# Designing a minibinder for a STAS/SEC14 domain-containing protein

The surface our binder covers is mostly helical, with small and hydrophobic side chains lying among a few charged ones. It belongs to a STAS/SEC14 domain-containing protein from Archangiaceae.

Target: MTQHREWKIGTHEARFESPNTLSVKIKGDIRVDEASQLIDICAELGAREPFYLIADMSEIGTIPSEARGVASKQIRPEWYRGVVYVGASFVAKAAVKSLSVVFYLAGKYTADVEFVSTPEEAPAALARQRAKHRIRVA

Starting binder, 63 residues: SLSEEEKEELLSKVEPASEIIIRYYFGEGKDENGNPEITEEEFLEAVRVQDKYADRAIEILRQ

Co-folded model of the target and the binder:
Amino acid sequence: MTQHREWKIGTHEARFESPNTLSVKIKGDIRVDEASQLIDICAELGAREPFYLIADMSEIGTIPSEARGVASKQIRPEWYRGVVYVGASFVAKAAVKSLSVVFYLAGKYTADVEFVSTPEEAPAALARQRAKHRIRVA
Amino acid sequence: SLSEEEKEELLSKVEPASEIIIRYYFGEGKDENGNPEITEEEFLEAVRVQDKYADRAIEILRQ
Repeated sequence: MTQHREWKIGTHEARFESPNTLSVKIKGDIRVDEASQLIDICAELGAREPFYLIADMSEIGTIPSEARGVASKQIRPEWYRGVVYVGASFVAKAAVKSLSVVFYLAGKYTADVEFVSTPEEAPAALARQRAKHRIRVA
Repeated sequence: SLSEEEKEELLSKVEPASEIIIRYYFGEGKDENGNPEITEEEFLEAVRVQDKYADRAIEILRQ
């Protein structure tokens, strides 16, 4: 029943795989239209059920202010059950953590968010999140 | 675990820093008059504050 889907958006790649995991790899600069398309994928998937995101930022280039603004305005925290960021820069980590603080203060965010340095670390981080969430389901 | 006073103090540092970071990183970078809202120096200082405290703040808020 779970579908395997792939998207190519410019140089960037997204893959949805069972169980309910979206993996995105950003390669190079991200244009505002590309950011919007990636967000549309998240919106489509999140409308069905909350999912897990692995966001690989290890090869990310420039994110222009317009693309960053679209992301902050259009990303809905309720789409995600958990998120693992790979190779995020110090600045990007700070930005993501800042959004997390704001979303938690608004009472809208319950997803785990983790940062790992390498792609090899992402599966273990995701497995920990999945295990934690199975325990919390009462 | 932190007392309510300690939680409030922690959040009082993290929330303003988070606001500055969001405006700098995700915003248009300009106020209503077209002037820069946040300098790079202000941004970097907010990042230092957040780096020190944000993980703990998020842990508290996630409960």

Nobody has measured binding here; every structure and outcome is computed. Each candidate is built from the best design so far, called the reference, and its substitutions carry forward only if it improves on that design.

## I21K, I22T and R62K

Would adopting I21K, I22T and R62K improve our binder? No, a large setback is predicted. The binder's Ile21 and Ile22 cover target residues including Ala95, Leu99 and Val102, whereas the candidate has no reliable placement. Polar side chains probably suit this patch poorly, though no substitution is isolated.

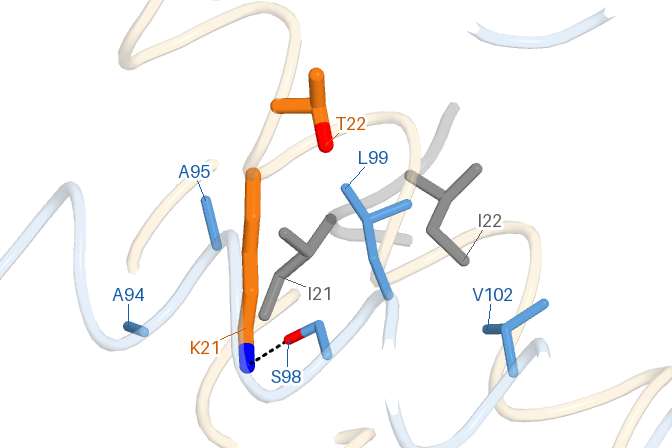
I21K and I22T beside Ala95, Ser98 and Leu99, with old side chains gray, new ones orange and these target residues blue. Here and below, any dashes link polar atoms that lie close in one sampled model; some don't hold up in repeat predictions, and the text doesn't count them.

## F26I, D51E and D55E

Do F26I, D51E and D55E tend to improve or spoil binding? They spoil predicted binding badly. Shrinking the binder's Phe26 to isoleucine loses the target's Ser72, Ala95 and Leu99. Binder Glu51 only grazes target Phe90, and position 55 loses its salt bridge to target Lys97 despite keeping its charge.

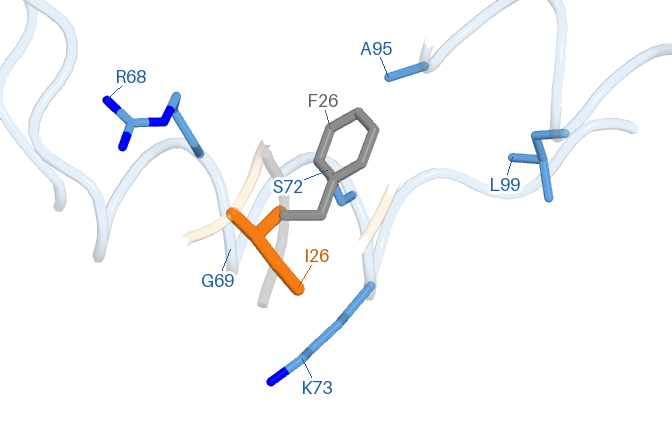
F26I near the target's Arg68, Gly69, Ser72 and Leu99.

## V14F and Y24Q

Do V14F and Y24Q give better affinity than the reference has? No, far poorer predicted affinity. Binder Val14 rests against target Val101, while binder Tyr24 has no lasting partner. A ring at 14 might crowd the interface, but the candidate's placement is too uncertain to tell.

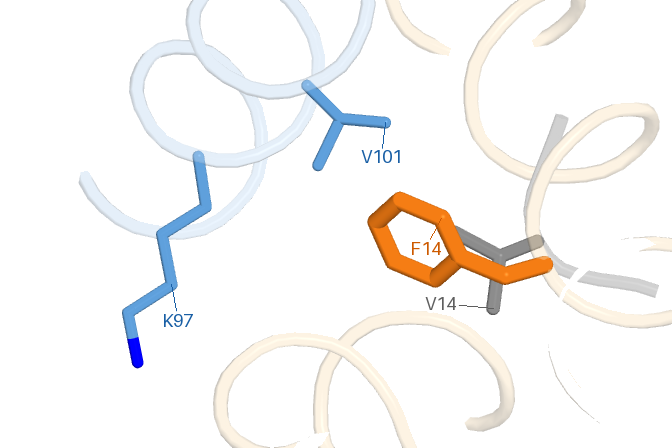
V14F beside the target's Lys97 and Val101.

## E15Y and V47I

Is the candidate with E15Y and V47I a stronger binder? No, it is modelled as equivalent. Binder position 15 still meets target Leu105, and 47 still meets target Phe90, although positions 21 and 47 both let go of target Ala94.

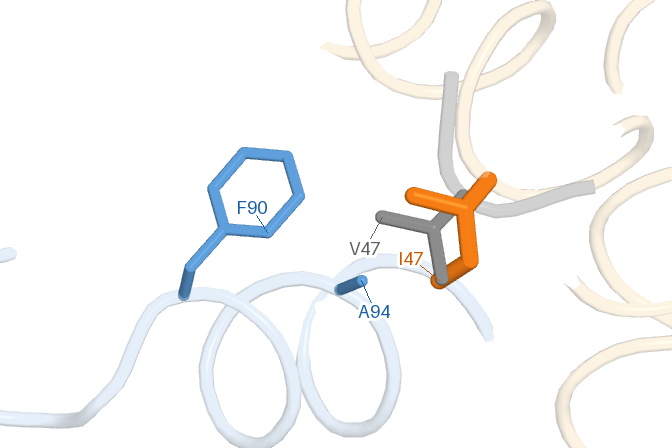
V47I beside the target's Phe90 and Ala94.

## I22A and R62H

Is binding worse or better with I22A and R62H? Much worse, in the prediction, and no dependable complex emerges. Alanine offers less hydrophobic surface than binder Ile22, and histidine is unlikely to preserve binder Arg62's salt bridge to target Asp112. Either could be responsible.

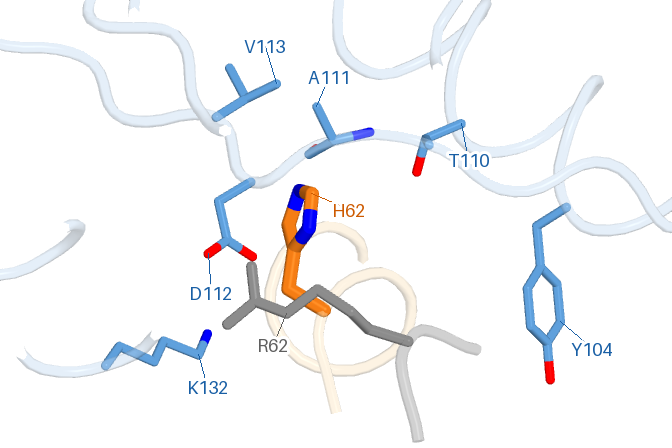
R62H near the target's Tyr104 and Asp112.

## V14P and I21T

Would switching to V14P and I21T be an improvement? No, the computed setback is large, leaving the binding arrangement uncertain. Proline may disrupt the binder's first helix opposite target Val101, while threonine offers less nonpolar surface to target Ala94 and Ala95.

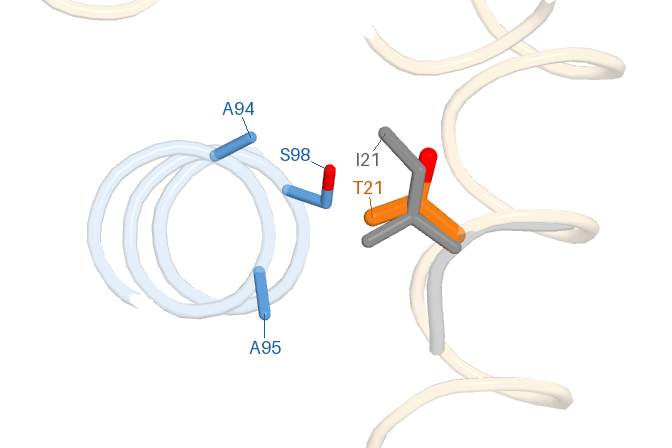
I21T beside the target's Ala94, Ala95 and Ser98.

## S18Q, Y24F and F43L

Can you tell whether S18Q, Y24F and F43L improve or spoil binding? They are predicted to spoil it severely. Binder Ser18 sits against target Ser98 and Val101, and binder Phe43 against target Val91. Glutamine may be too large at 18, but without a trustworthy complex that remains a guess.

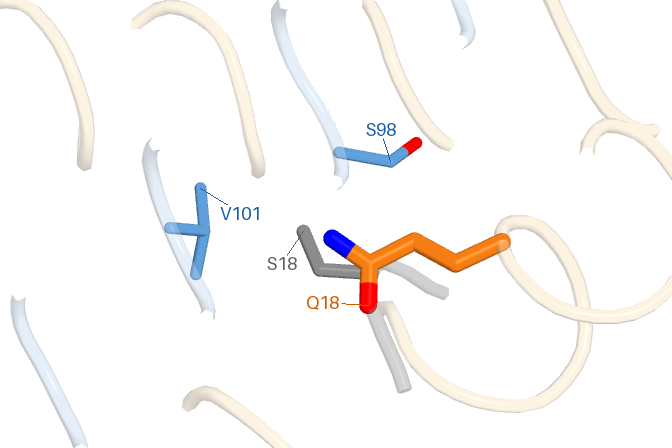
S18Q beside the target's Ser98 and Val101.

## I58V and L61R

Do I58V and L61R raise affinity? No, expected affinity is poorer. The shorter valine loses the target's Lys97, Val101 and Tyr104, and arginine gives up target Val101 and Leu105. The salt bridges from binder Asp55 and Arg62 also disappear, suggesting a loosened second helix.

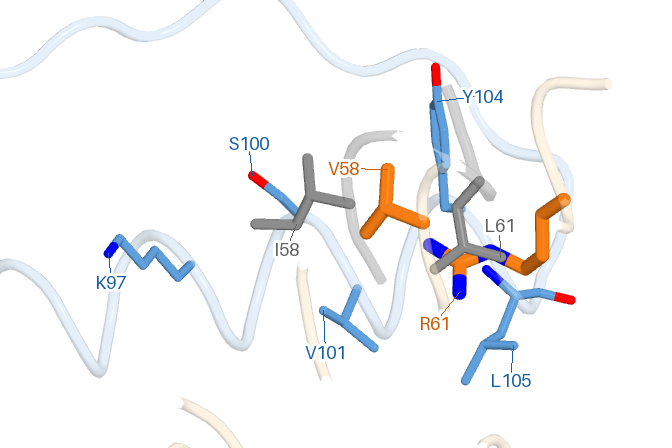
I58V and L61R near the target's Val101, Tyr104 and Leu105.

## V47A and L61Q

Do V47A and L61Q make a stronger binder than the reference? No, a weaker one is predicted. Alanine loses target Ala94, and glutamine, like arginine before it, loses target Val101 and Leu105. That pair seems to prefer a hydrophobic partner.

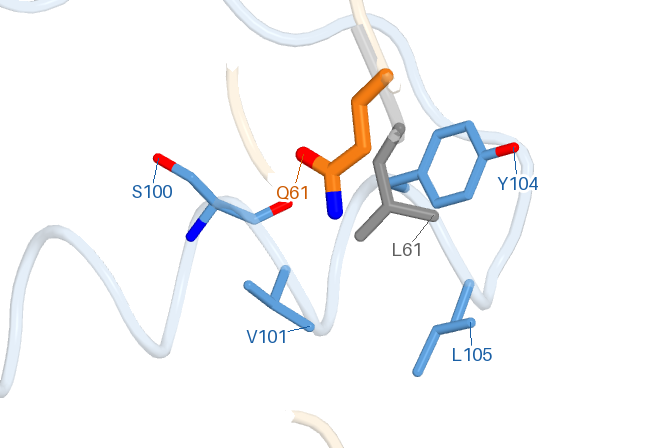
L61Q near the target's Val101, Tyr104 and Leu105.

## L11I and F43Y

Is binding worse or better with L11I and F43Y? Better, as modelled, and this candidate becomes the reference. Binder Ile11 now brushes target Leu105, while binder Tyr43 touches target Val91 more lightly than phenylalanine does. These small shifts do not explain the gain.

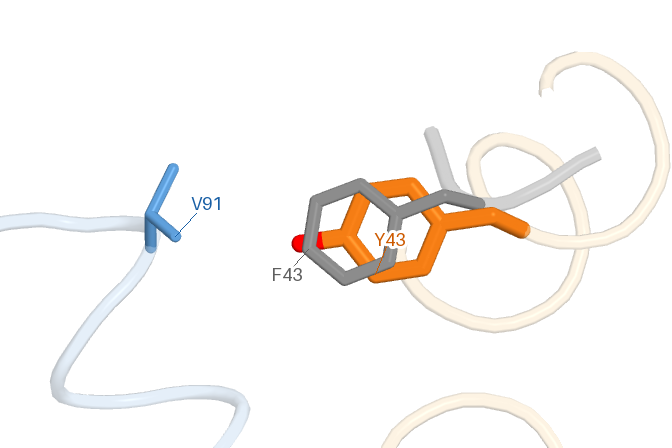
F43Y beside the target's Val91.

## E19L, V47L and Q50H

Would adding E19L, V47L and Q50H improve our binder? Yes, an improvement is predicted, and all three carry forward. Binder His50 loses glutamine's hydrogen bond to the backbone of target Ala94 but keeps the one to target Ser98, and now lies against that serine and neighbouring Lys97. Binder positions 19 and 47 keep their partners. The ring's broader fit may help, but it is not tested alone.

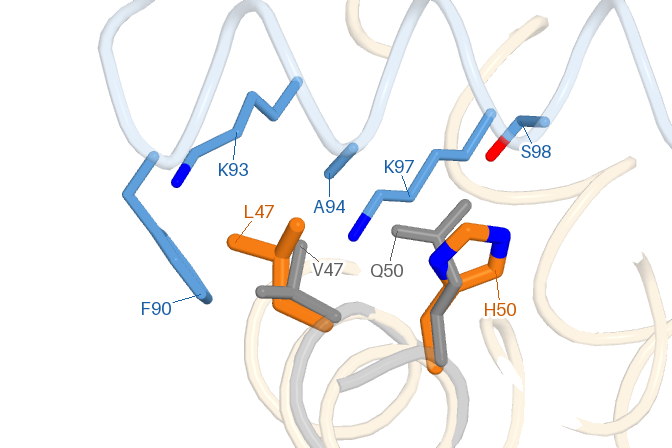
Q50H and V47L near the target's Phe90, Ala94, Lys97 and Ser98.

## P36I and R62K

Do P36I and R62K tend to help or harm binding? They seem to do neither in the prediction. The binder's loop position 36 makes no lasting contact, and lysine preserves arginine's contact with target Tyr104 and salt bridge to target Asp112.

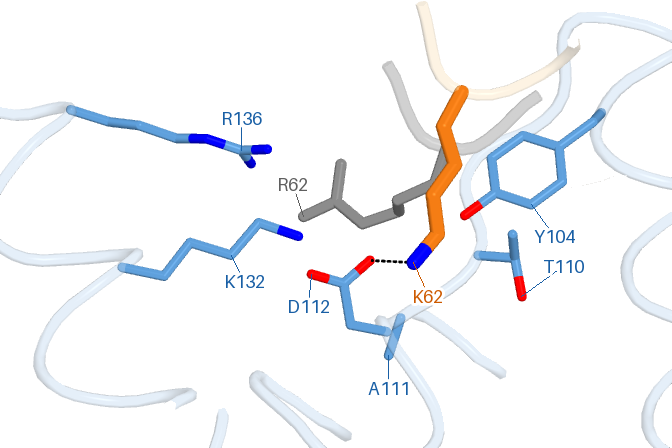
R62K near the target's Tyr104, Asp112 and Lys132.

## S12A and R62K

Do S12A and R62K give better affinity? No, computed affinity is about equal. Binder position 12 has no target partner either way. Lysine again pairs with target Asp112, trading a nearby positive charge, target Arg136, for another, target Lys132.

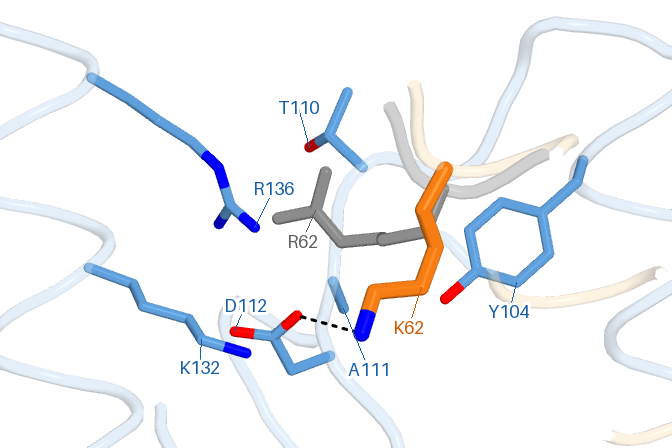
R62K near the target's Asp112, Lys132 and Arg136.

## L44F and R48E

Is the candidate with L44F and R48E stronger? No, it is predicted to be equivalent. Neither position engages the target steadily before or after, which may be why even a charge reversal is tolerated.

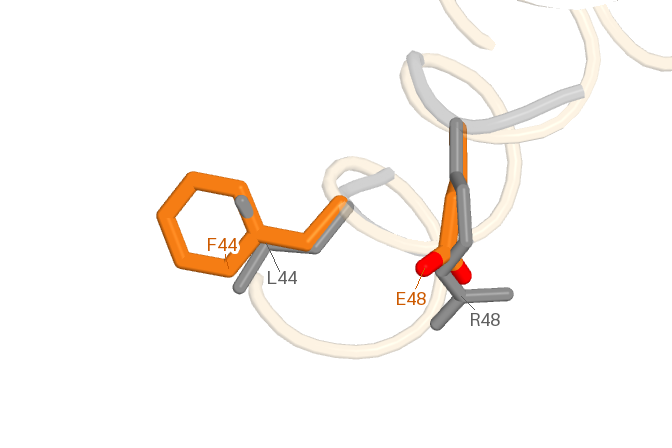
L44F and R48E, with no target residue close enough to draw.

## L47V and R62F

Is binding worse or better with L47V and R62F? Predicted binding is far worse. Valine retains target Phe90, but phenylalanine leaves the target's Tyr104 and Asp112 for its Ser100 and Tyr109. The lost salt bridge is a likely cause, although binder His50 also sits less snugly against target Ser98.

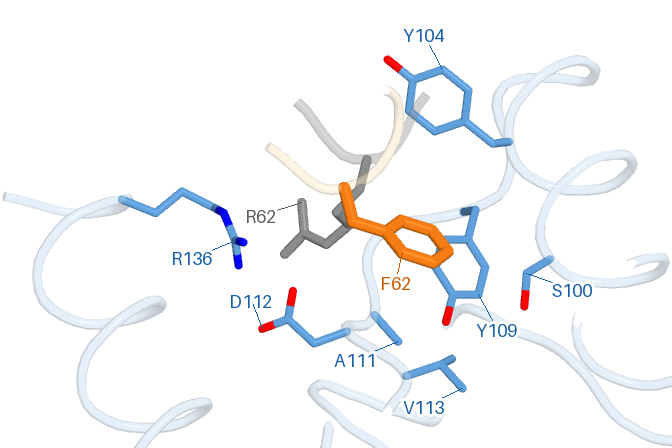
R62F near the target's Ser100, Tyr109 and Asp112.

## L19K and R62K

Would taking up L19K and R62K improve on the reference? No, the modelled change is lateral. Binder position 19 only skims target Val102 with either side chain, and binder Lys62 maintains the bridge to target Asp112.

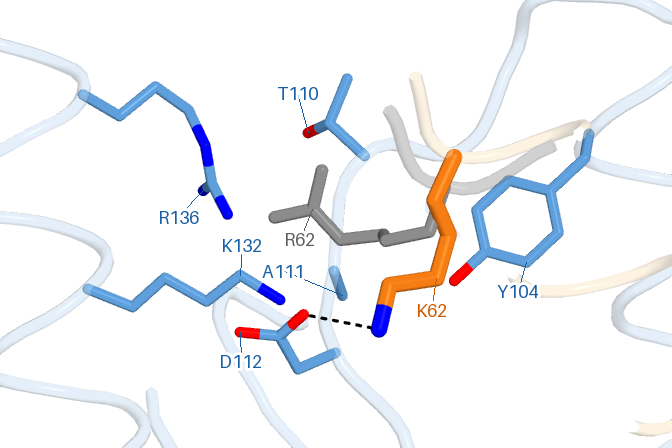
R62K beside the target's Tyr104 and Asp112.

## A17L and V49I

Would you say A17L and V49I improve or spoil binding? They are predicted to improve it, and both join the reference. Neither position holds a target contact, so direct contacts offer no explanation. The larger hydrophobic side chains may steady the binder's own helices.

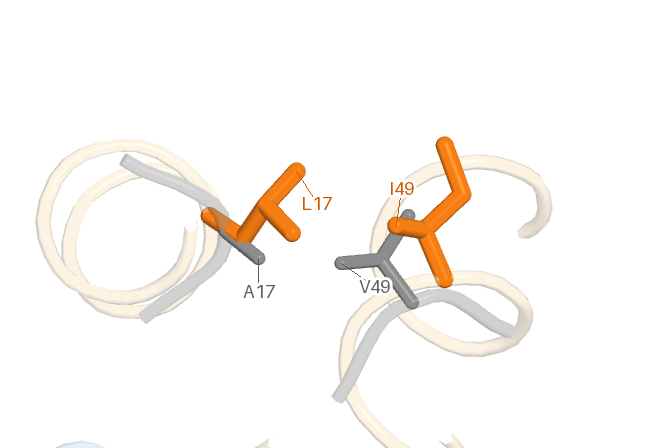
A17L and V49I, with no target residue near enough to show.

## L47R and R62N

Do L47R and R62N give better affinity than the reference has? No, predicted affinity is poorer. Binder Arg47 lies closer against target Phe90 and Ala94, but asparagine forfeits the bridge to target Asp112 and hydrogen bonds to the backbone of target Thr110 and Ala111. Binder His50 also loses its hydrogen bond to target Ser98. These losses probably outweigh the added packing.

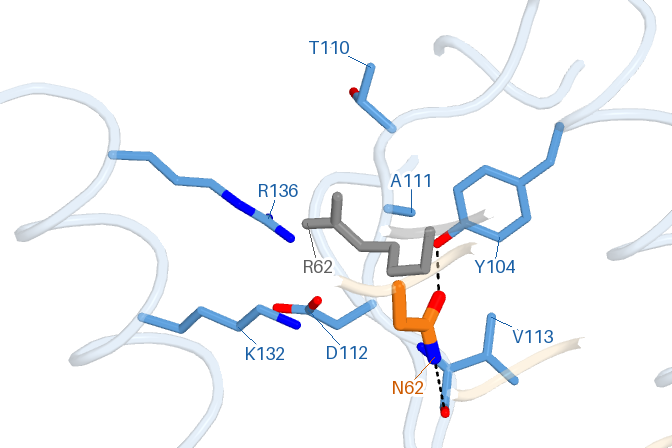
R62N near the target's Thr110, Ala111 and Asp112.

## What this target wants

The best design carries L11I, A17L, E19L, F43Y, V47L, V49I and Q50H. It is predicted to bind far better than the start, with a confidently modelled interface.

Final binder: SLSEEEKEELISKVEPLSLIIIRYYFGEGKDENGNPEITEEEYLEALRIHDKYADRAIEILRQ

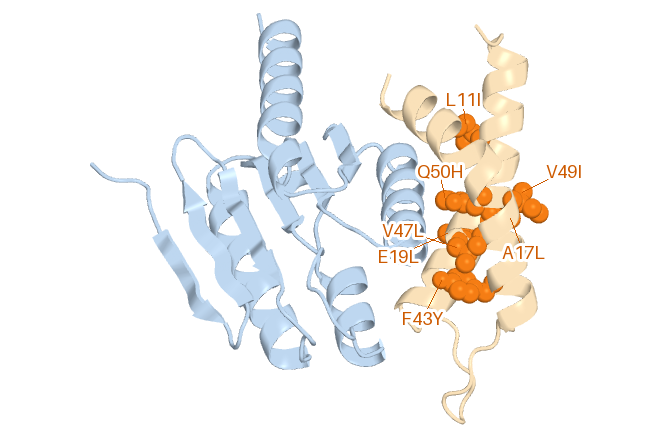
The final complex, with the target pale blue, the binder pale orange and side chains that differ from the start as orange spheres.

On the binder's first helix, the predictions favor aliphatic side chains at 11, 14, 21 and 22, and a small Ser18, along the target stretch from Ser98 to Leu105. The binder's aromatic Tyr25 and Phe26 cover target Arg68 and Ala95.

On the second helix, they favor a hydrogen-bonding residue at 50 for target Ser98, aspartate at 55 for target Lys97, and hydrophobic Ile58 and Leu61 around target Val101. Position 62 appears to need a positive charge for target Asp112: candidates with lysine can match those with arginine, while all those with histidine, phenylalanine or asparagine fall behind.

Because the substitutions come in groups, these preferences are inferences. The predictions argue against shrinking the central hydrophobic residues or making them polar, putting proline in a helix, or adding bulk at 14 and 18. They leave more freedom outside the interface, where larger hydrophobic residues at 17 and 49 are favored as a pair.